# Substitutions in a minibinder against a GmrSD domain-containing protein

The target is a GmrSD restriction endonucleases N-terminal domain-containing protein.

Target sequence: MNRLTPKRRYYTNTKNFVISVYEAWLEDGYINMNPDYQRPLVWDTENKRMFIENLINDFPVGAIAMAKIDDGSRYEIEIVDGKQRLNAIFSFMKDEFSIAGNDDSMLYYSDFTPAEKRRFRNLGLPAIMMEESTREDRLEYFYKTNFFGVPQSEEHRQHVISLLQDEQLKNN

Starting binder sequence: SNLDESLLDPESRAIFQATVAESERIYREYLKTTSPEDAKKAVRDYIYRVALDNGNDQLLQQFLMDYLIEFSRR

All structures and outcomes described here are computed predictions, and none comes from an experiment.

## Step 1: Lys41Arg and Gly55Pro

The binder receives Lys41Arg in helix 2 and Gly55Pro in the following loop, and the predicted effect is strongly negative. Originally, Lys41 makes no lasting contact, while Gly55 forms a backbone-to-backbone hydrogen bond with target Asn16. The variant cannot be placed on the target reliably. Proline lacks a backbone NH and restricts loop geometry, making it the likelier cause, although neither substitution is tested alone. The starting sequence remains the working design.

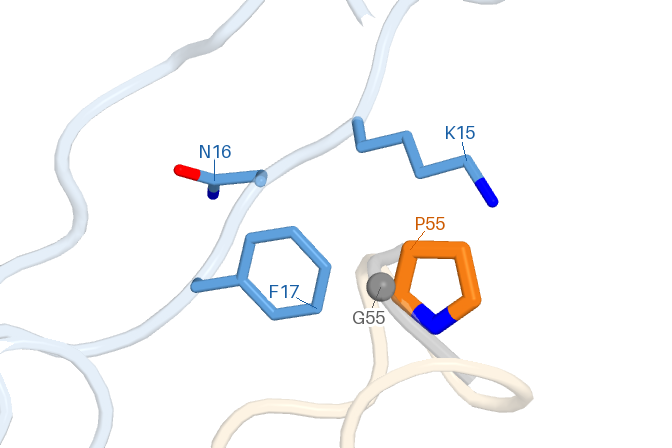
Gly55Pro beside target Lys15, Asn16 and Phe17; in close-ups, the old side chain is gray, the new one orange and target residues blue. The close-ups each come from a single predicted structure, whose polar contacts are dashed; some don't hold up in repeat predictions, and the text doesn't count them.

## Step 2: Tyr48Asn

With Tyr48Asn in helix 2, predicted binding is improved. The tyrosine lies against target Ala24, Trp25, Asp28 and Tyr30 and hydrogen-bonds to Asp28. Asparagine keeps that bond and the packing with Trp25 and Tyr30, while its backbone gains a hydrogen bond to Trp25. The backbone of binder Asp45 also gains one to target Tyr30. A compact polar side chain may let the helix settle within reach of these aromatic residues. Asn48 enters the working design.

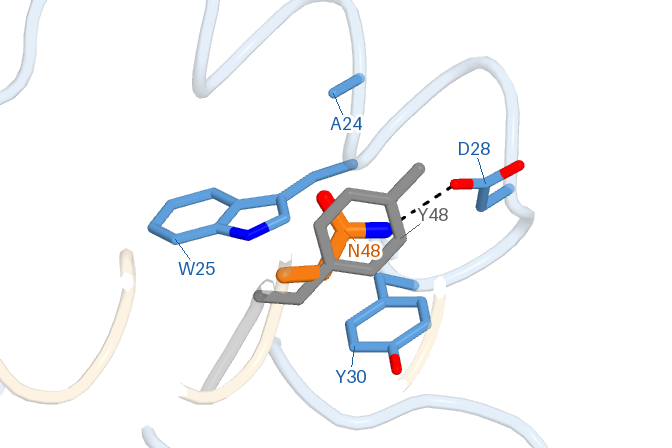
Tyr48Asn with target Ala24, Trp25, Asp28 and Tyr30.

## Step 3: Asn56Tyr

The loop substitution Asn56Tyr underperforms in silico by a wide margin. Asparagine hydrogen-bonds to the backbone of target Thr14 and Asn16, whereas tyrosine finds no stable partner. Binder Gln58 also loses its bond to the Asn16 backbone. New contacts from binder Leu52 to target Ile77 and binder Asp53 to target Lys68 do not compensate. The short amide probably fits the edge of the target strand in a way a bulky ring cannot, and Asn56 is retained.

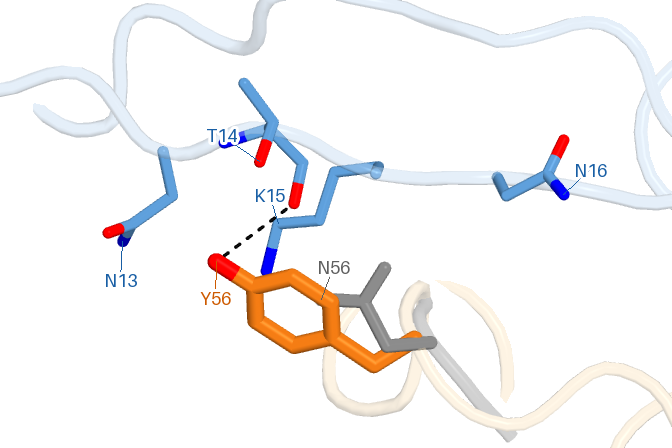
Asn56Tyr with target Asn13, Thr14, Lys15 and Asn16.

## Step 4: Asn48Ser

Asn48Ser, in helix 2, has a negative predicted effect. Serine preserves the hydrogen bonds to target Trp25 and Asp28 and the contact with Tyr30, but no longer packs against Trp25. This suggests that the site needs enough side chain to meet the tryptophan ring as well as a polar group. The working design keeps asparagine.

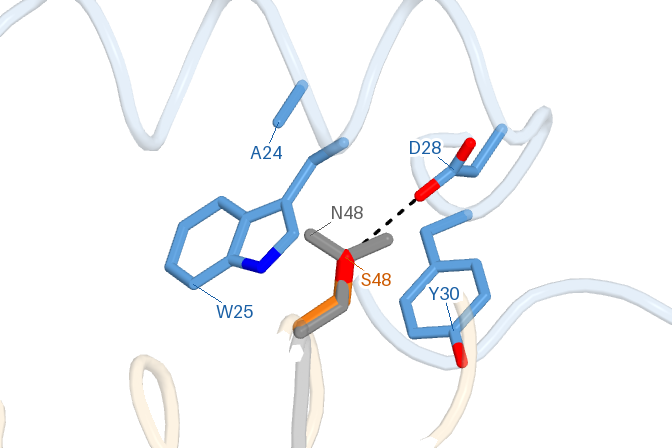
Asn48Ser with target Ala24, Trp25, Asp28 and Tyr30.

## Step 5: Gln58Gly and Gln62Asn

When Gln58Gly and Gln62Asn are made together in helix 3, predicted binding is sharply reduced. Gln58 hydrogen-bonds to target Asn16 and rests against Asn16 and Val18; glycine only grazes Val18. Asn62 still meets target Asn122 but lacks the hydrogen bond of the longer glutamine. Added packing from binder Asn56 and Gln61, to target Lys15 and Val18 respectively, is not enough. The uncovered strand surface, glycine's poor helix propensity and the lost Asn122 bond could all contribute. Both substitutions are discarded.

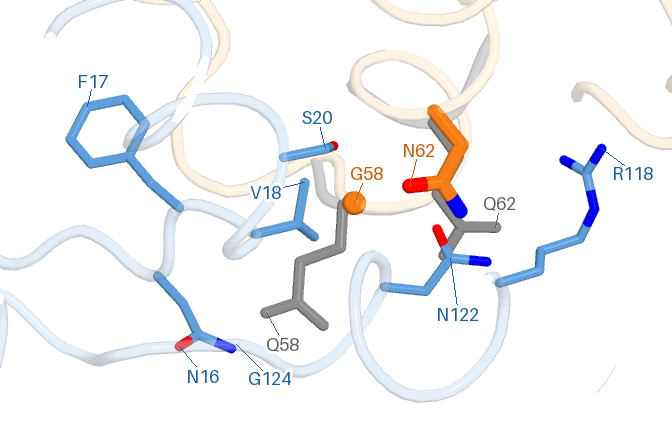
Gln58Gly and Gln62Asn with target Asn16, Phe17, Val18, Ser20, Arg118, Asn122 and Gly124.

## Step 6: Ile69Asp

Ile69Asp in helix 3 leaves predicted binding essentially unchanged. Isoleucine only brushes target Arg121, and aspartate forms a salt bridge with it. At the rim of an interface, such a pair may gain little over the interactions each charge already has with water. The substitution is not carried forward.

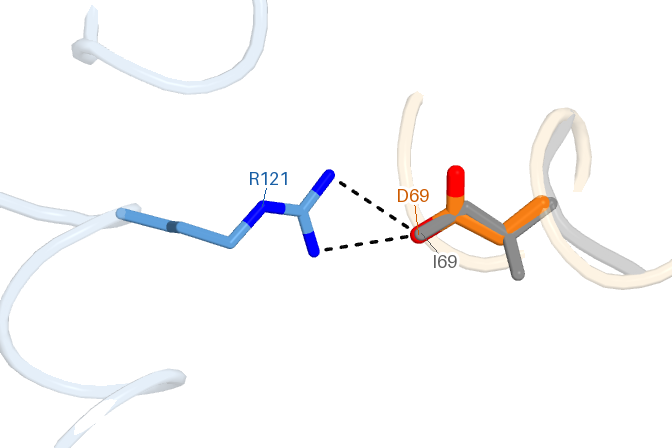
Ile69Asp with target Arg121.

## Step 7: Asp53Ser and Leu68Met

Pairing Asp53Ser in helix 2 with Leu68Met in helix 3 has a neutral predicted effect. Serine gives up the aspartate's marginal contact with target Lys68, and methionine, like leucine, only skims target Ala24. Both positions appear peripheral, and the working design stays as it is.

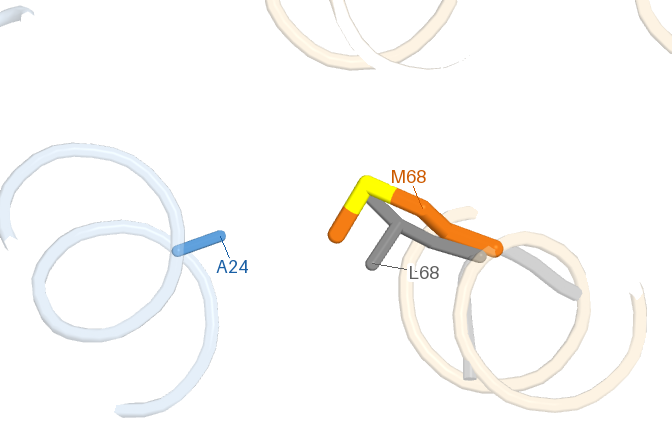
Leu68Met with target Ala24.

## Step 8: Leu3Ile

Leu3Ile, in the N-terminal loop, performs on a par with the working design in silico. Leucine has only a glancing contact with target Arg118 at this stage, and isoleucine has no persistent one. That contact apparently contributes little, and the substitution is not adopted.

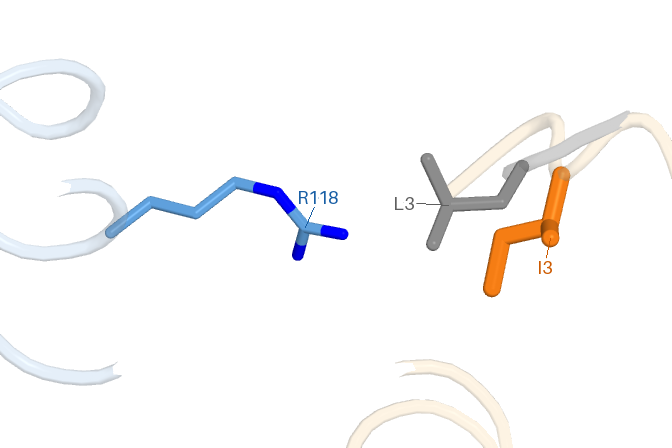
Leu3Ile with target Arg118.

## Step 9: Asn48Trp and Asn56Asp

For Asn48Trp in helix 2 combined with Asn56Asp in the loop, the predicted effect is strongly negative. Tryptophan lies against target Trp25, Tyr30 and Glu76 but forfeits the hydrogen bonds to Trp25 and Asp28. Aspartate, whose charged side chain cannot donate hydrogen bonds as an amide does, loses hold of the Thr14 and Asn16 backbone.

Binder Asp45, Gln58 and Gln62 also lose bonds to target Tyr30, the Asn16 backbone and Asn122, respectively, while binder Leu52 gains contact with Phe17. The disruption spans both helices and cannot be assigned to either substitution alone. Both asparagines stay.

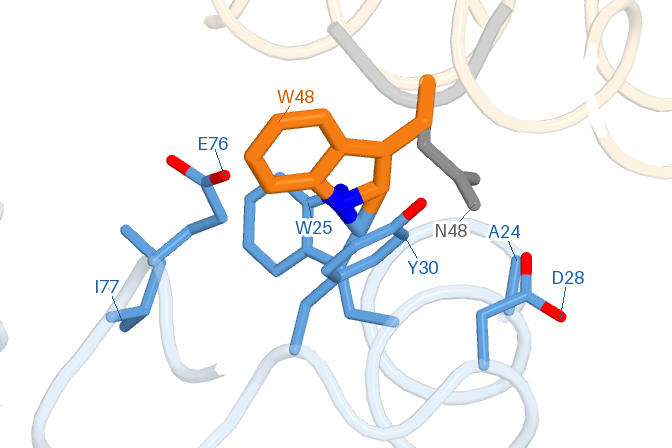
Asn48Trp with target Ala24, Trp25, Asp28, Tyr30, Glu76 and Ile77.

## Step 10: Arg44Tyr and Asn48Arg

The helix 2 pair Arg44Tyr and Asn48Arg markedly underperforms in silico. Arg44 forms a salt bridge with target Asp28, whereas Tyr44 makes no sustained contact. Arg48 takes over the salt bridge and lies along Trp25, Asp28 and Tyr30, but the backbone hydrogen bonds from binder positions 48 and 45 to Trp25 and Tyr30 disappear. Relocating the charge therefore seems no replacement for the close fit of the Arg44 and Asn48 pair, which is retained.

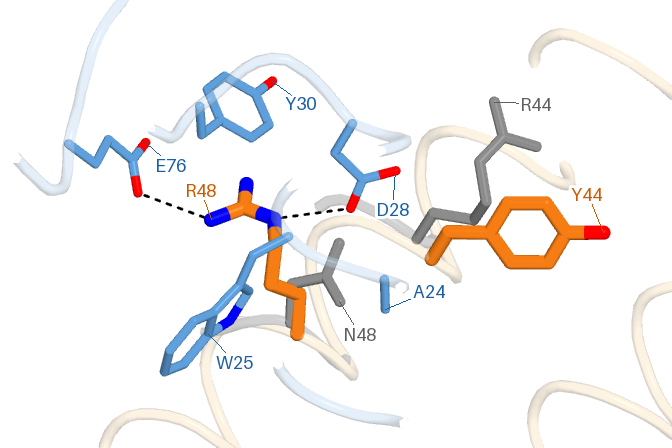
Asn48Arg and Arg44Tyr with target Ala24, Trp25, Asp28, Tyr30 and Glu76.

## Step 11: Leu3Met and Ile69Met

Predicted binding is about the same with Leu3Met in the N-terminal loop and Ile69Met in helix 3. Met3 loses the faint contact with target Arg118, and Met69 stays at the fringe of target Arg121, as isoleucine does. The longer, flexible side chains find no new surface to cover, and neither is kept.

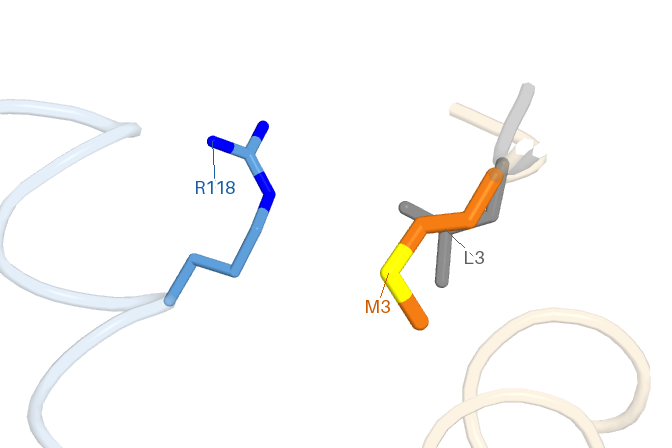
Leu3Met with target Arg118.

## Step 12: Asp45Met and Gln58Leu

The variant carrying Asp45Met in helix 2 and Gln58Leu in helix 3 outperforms the working design in silico. Methionine trades the aspartate's hydrogen bonds to target Tyr30 for packing against it. Leucine gives up the glutamine's bonds to target Asn16 but covers Phe17 in addition to Asn16 and Val18.

Elsewhere, binder Arg49 gains a hydrogen bond to target Tyr30, binder Leu52 reaches Ile77 and binder Asn56 meets Lys15, while the Gly55 backbone bond to Asn16 is lost. Nonpolar cover of these largely hydrophobic patches plausibly outweighs the lost bonds, though the separate contributions are unknown. Both substitutions join the working design.

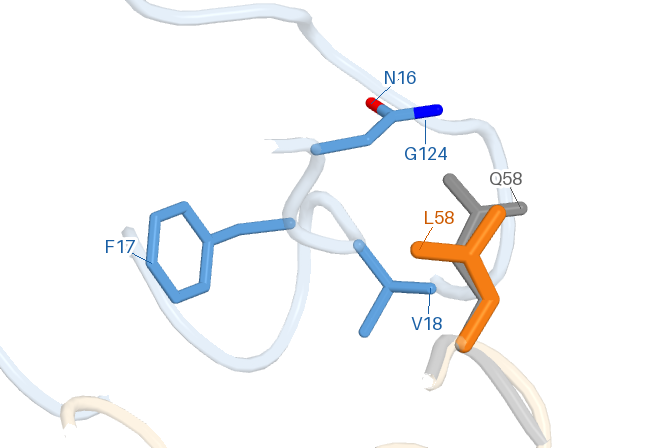
Gln58Leu with target Asn16, Phe17, Val18 and Gly124.

## Step 13: Leu3Ile and Ile69Thr

Leu3Ile in the N-terminal loop and Ile69Thr in helix 3 together have no appreciable predicted effect. Ile3 again loses the slight contact with target Arg118, and threonine is as loosely associated with target Arg121 as isoleucine. Both sites seem to remain peripheral in the updated design, and the pair is set aside.

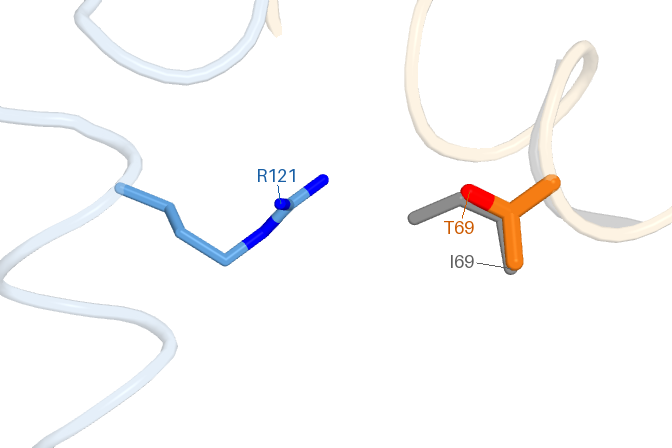
Ile69Thr with target Arg121.

## Step 14: Arg49Lys

After Arg49Lys in helix 2, predicted binding is practically unchanged. Arginine hydrogen-bonds to target Tyr30 through both backbone and side chain and forms a salt bridge with Glu76. Lysine keeps the positive charge but only brushes Tyr30. The contacts do not explain why this loss costs so little. Arg49 remains in the working design.

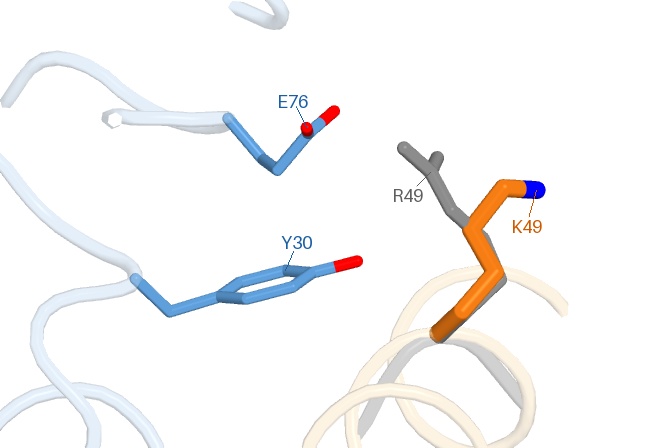
Arg49Lys with target Tyr30 and Glu76.

## Step 15: Ile69Thr

On its own, Ile69Thr in helix 3 matches the working design in silico. Either side chain makes only slight contact with target Arg121. Together with the aspartate and methionine variants, this suggests a position tolerant of nonpolar, polar and acidic residues. Isoleucine stays.

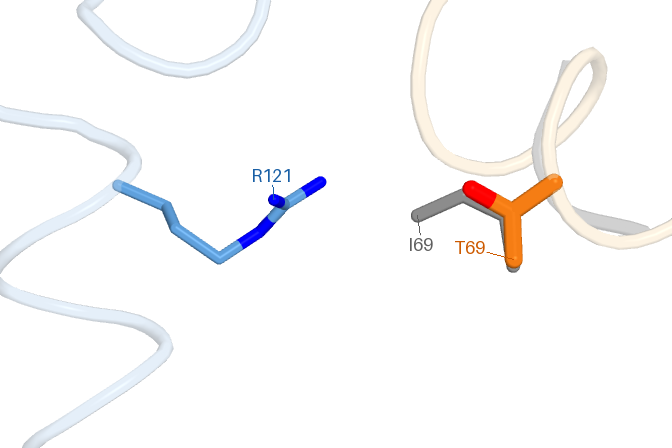
Ile69Thr alongside target Arg121.

## Step 16: Arg49Lys and Gln61Met

Combining Arg49Lys in helix 2 with Gln61Met in helix 3 greatly reduces predicted binding. Lys49 retains only the backbone hydrogen bond to target Tyr30. Gln61 hydrogen-bonds to the backbone of target Asn16 and Val18 while resting against Phe17 and Val21. Methionine packs with Phe17, Val18 and Val21 but cannot replace those bonds, and binder Asn56 also loses its bond to the Thr14 backbone.

Because Arg49Lys alone is neutral in the same design, Gln61Met is the probable cause. It may leave polar backbone groups of the target covered but without partners. Neither substitution is kept.

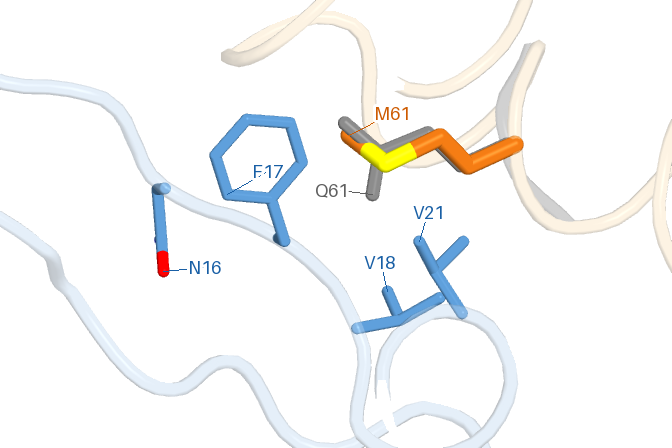
Gln61Met with target Asn16, Phe17, Val18 and Val21.

## Step 17: Leu7Lys

The predicted effect of Leu7Lys, in the N-terminal loop, is negligible. Neither residue engages the target consistently, so the added charge has no evident partner there. The working design keeps leucine.

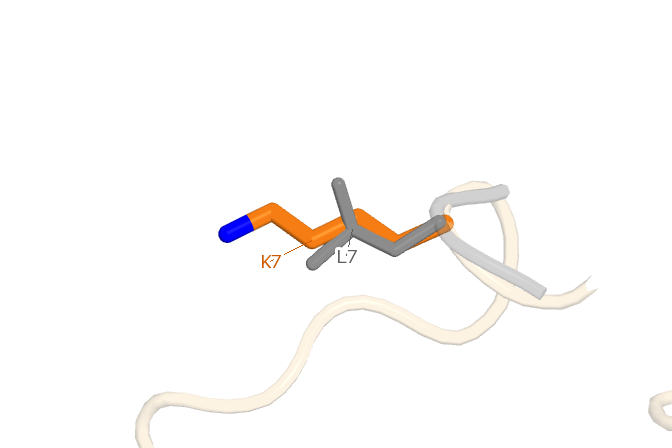
Leu7Lys, with no target residue close enough to be drawn.

## Step 18: Arg28Glu

Arg28Glu in binder helix 1 leaves predicted binding effectively unchanged. Neither arginine nor glutamate makes a stable contact with the target, which probably explains why the charge reversal is tolerated. It is not carried forward.

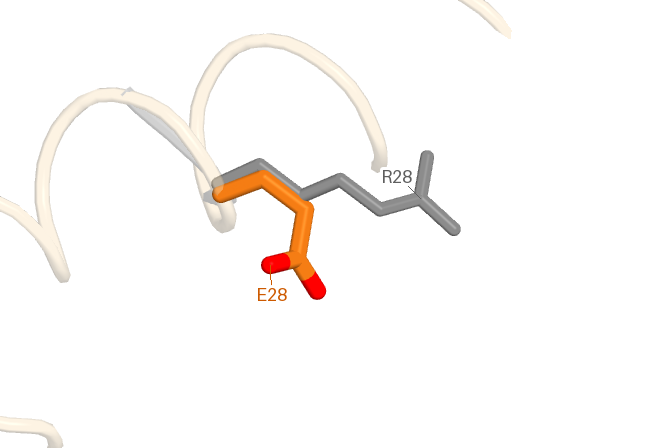
Arg28Glu, with no target residue near enough to show.

## Final design

The best design overall carries Asp45Met, Tyr48Asn and Gln58Leu. It far outperforms the starting binder in silico, and its interface is predicted with confidence.

Final binder sequence: SNLDESLLDPESRAIFQATVAESERIYREYLKTTSPEDAKKAVRMYINRVALDNGNDLLLQQFLMDYLIEFSRR

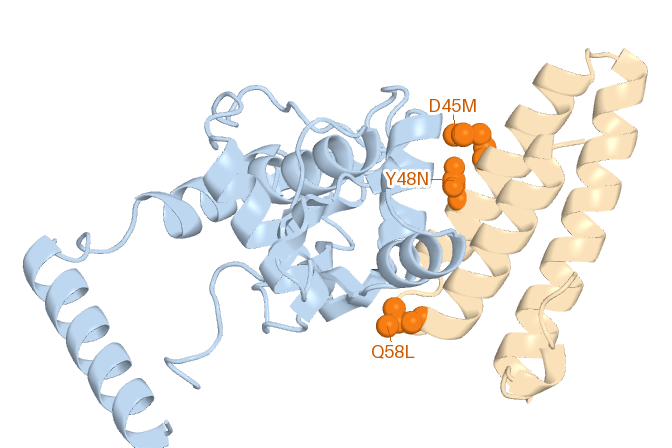
The final complex, with the target pale blue, the binder pale orange and side chains that differ from the start as orange spheres.

## What the predictions favor against this target

Along the target strand from Thr14 to Val18, the predictions favor amides at binder positions 56 and 61, where asparagine and glutamine hydrogen-bond to the backbone. Leucine at 58, introduced together with Met45, covers the neighboring side chains. Nonpolar packing thus appears acceptable at 58 but is no substitute for the amide at 61.

Around target Trp25, Asp28 and Tyr30, they favor a compact polar residue at binder position 48, with asparagine ahead of both tyrosine and serine. Arg44 supplies a positive charge for Asp28 and Met45 a nonpolar surface for Tyr30, while position 49 accepts arginine or lysine.

Binder Ala51, Leu52 and Met65 add nonpolar packing around target Val21, Trp25 and Ile77, and binder Gln62 and Asp66 pair with target Asn122 and Arg118. None of these is varied alone, so their importance is inferred mainly from their contacts.

The substitutions tried at binder positions 3, 7, 28, 53, 68 and 69 make little predicted difference, even when a salt bridge is added. The predictions argue against tyrosine at 56, serine at 48 and methionine at 61. With less certainty, since each appears only in a pair, they also disfavor proline at 55, aspartate at 56, glycine at 58, asparagine at 62, tyrosine at 44, and tryptophan or arginine at 48.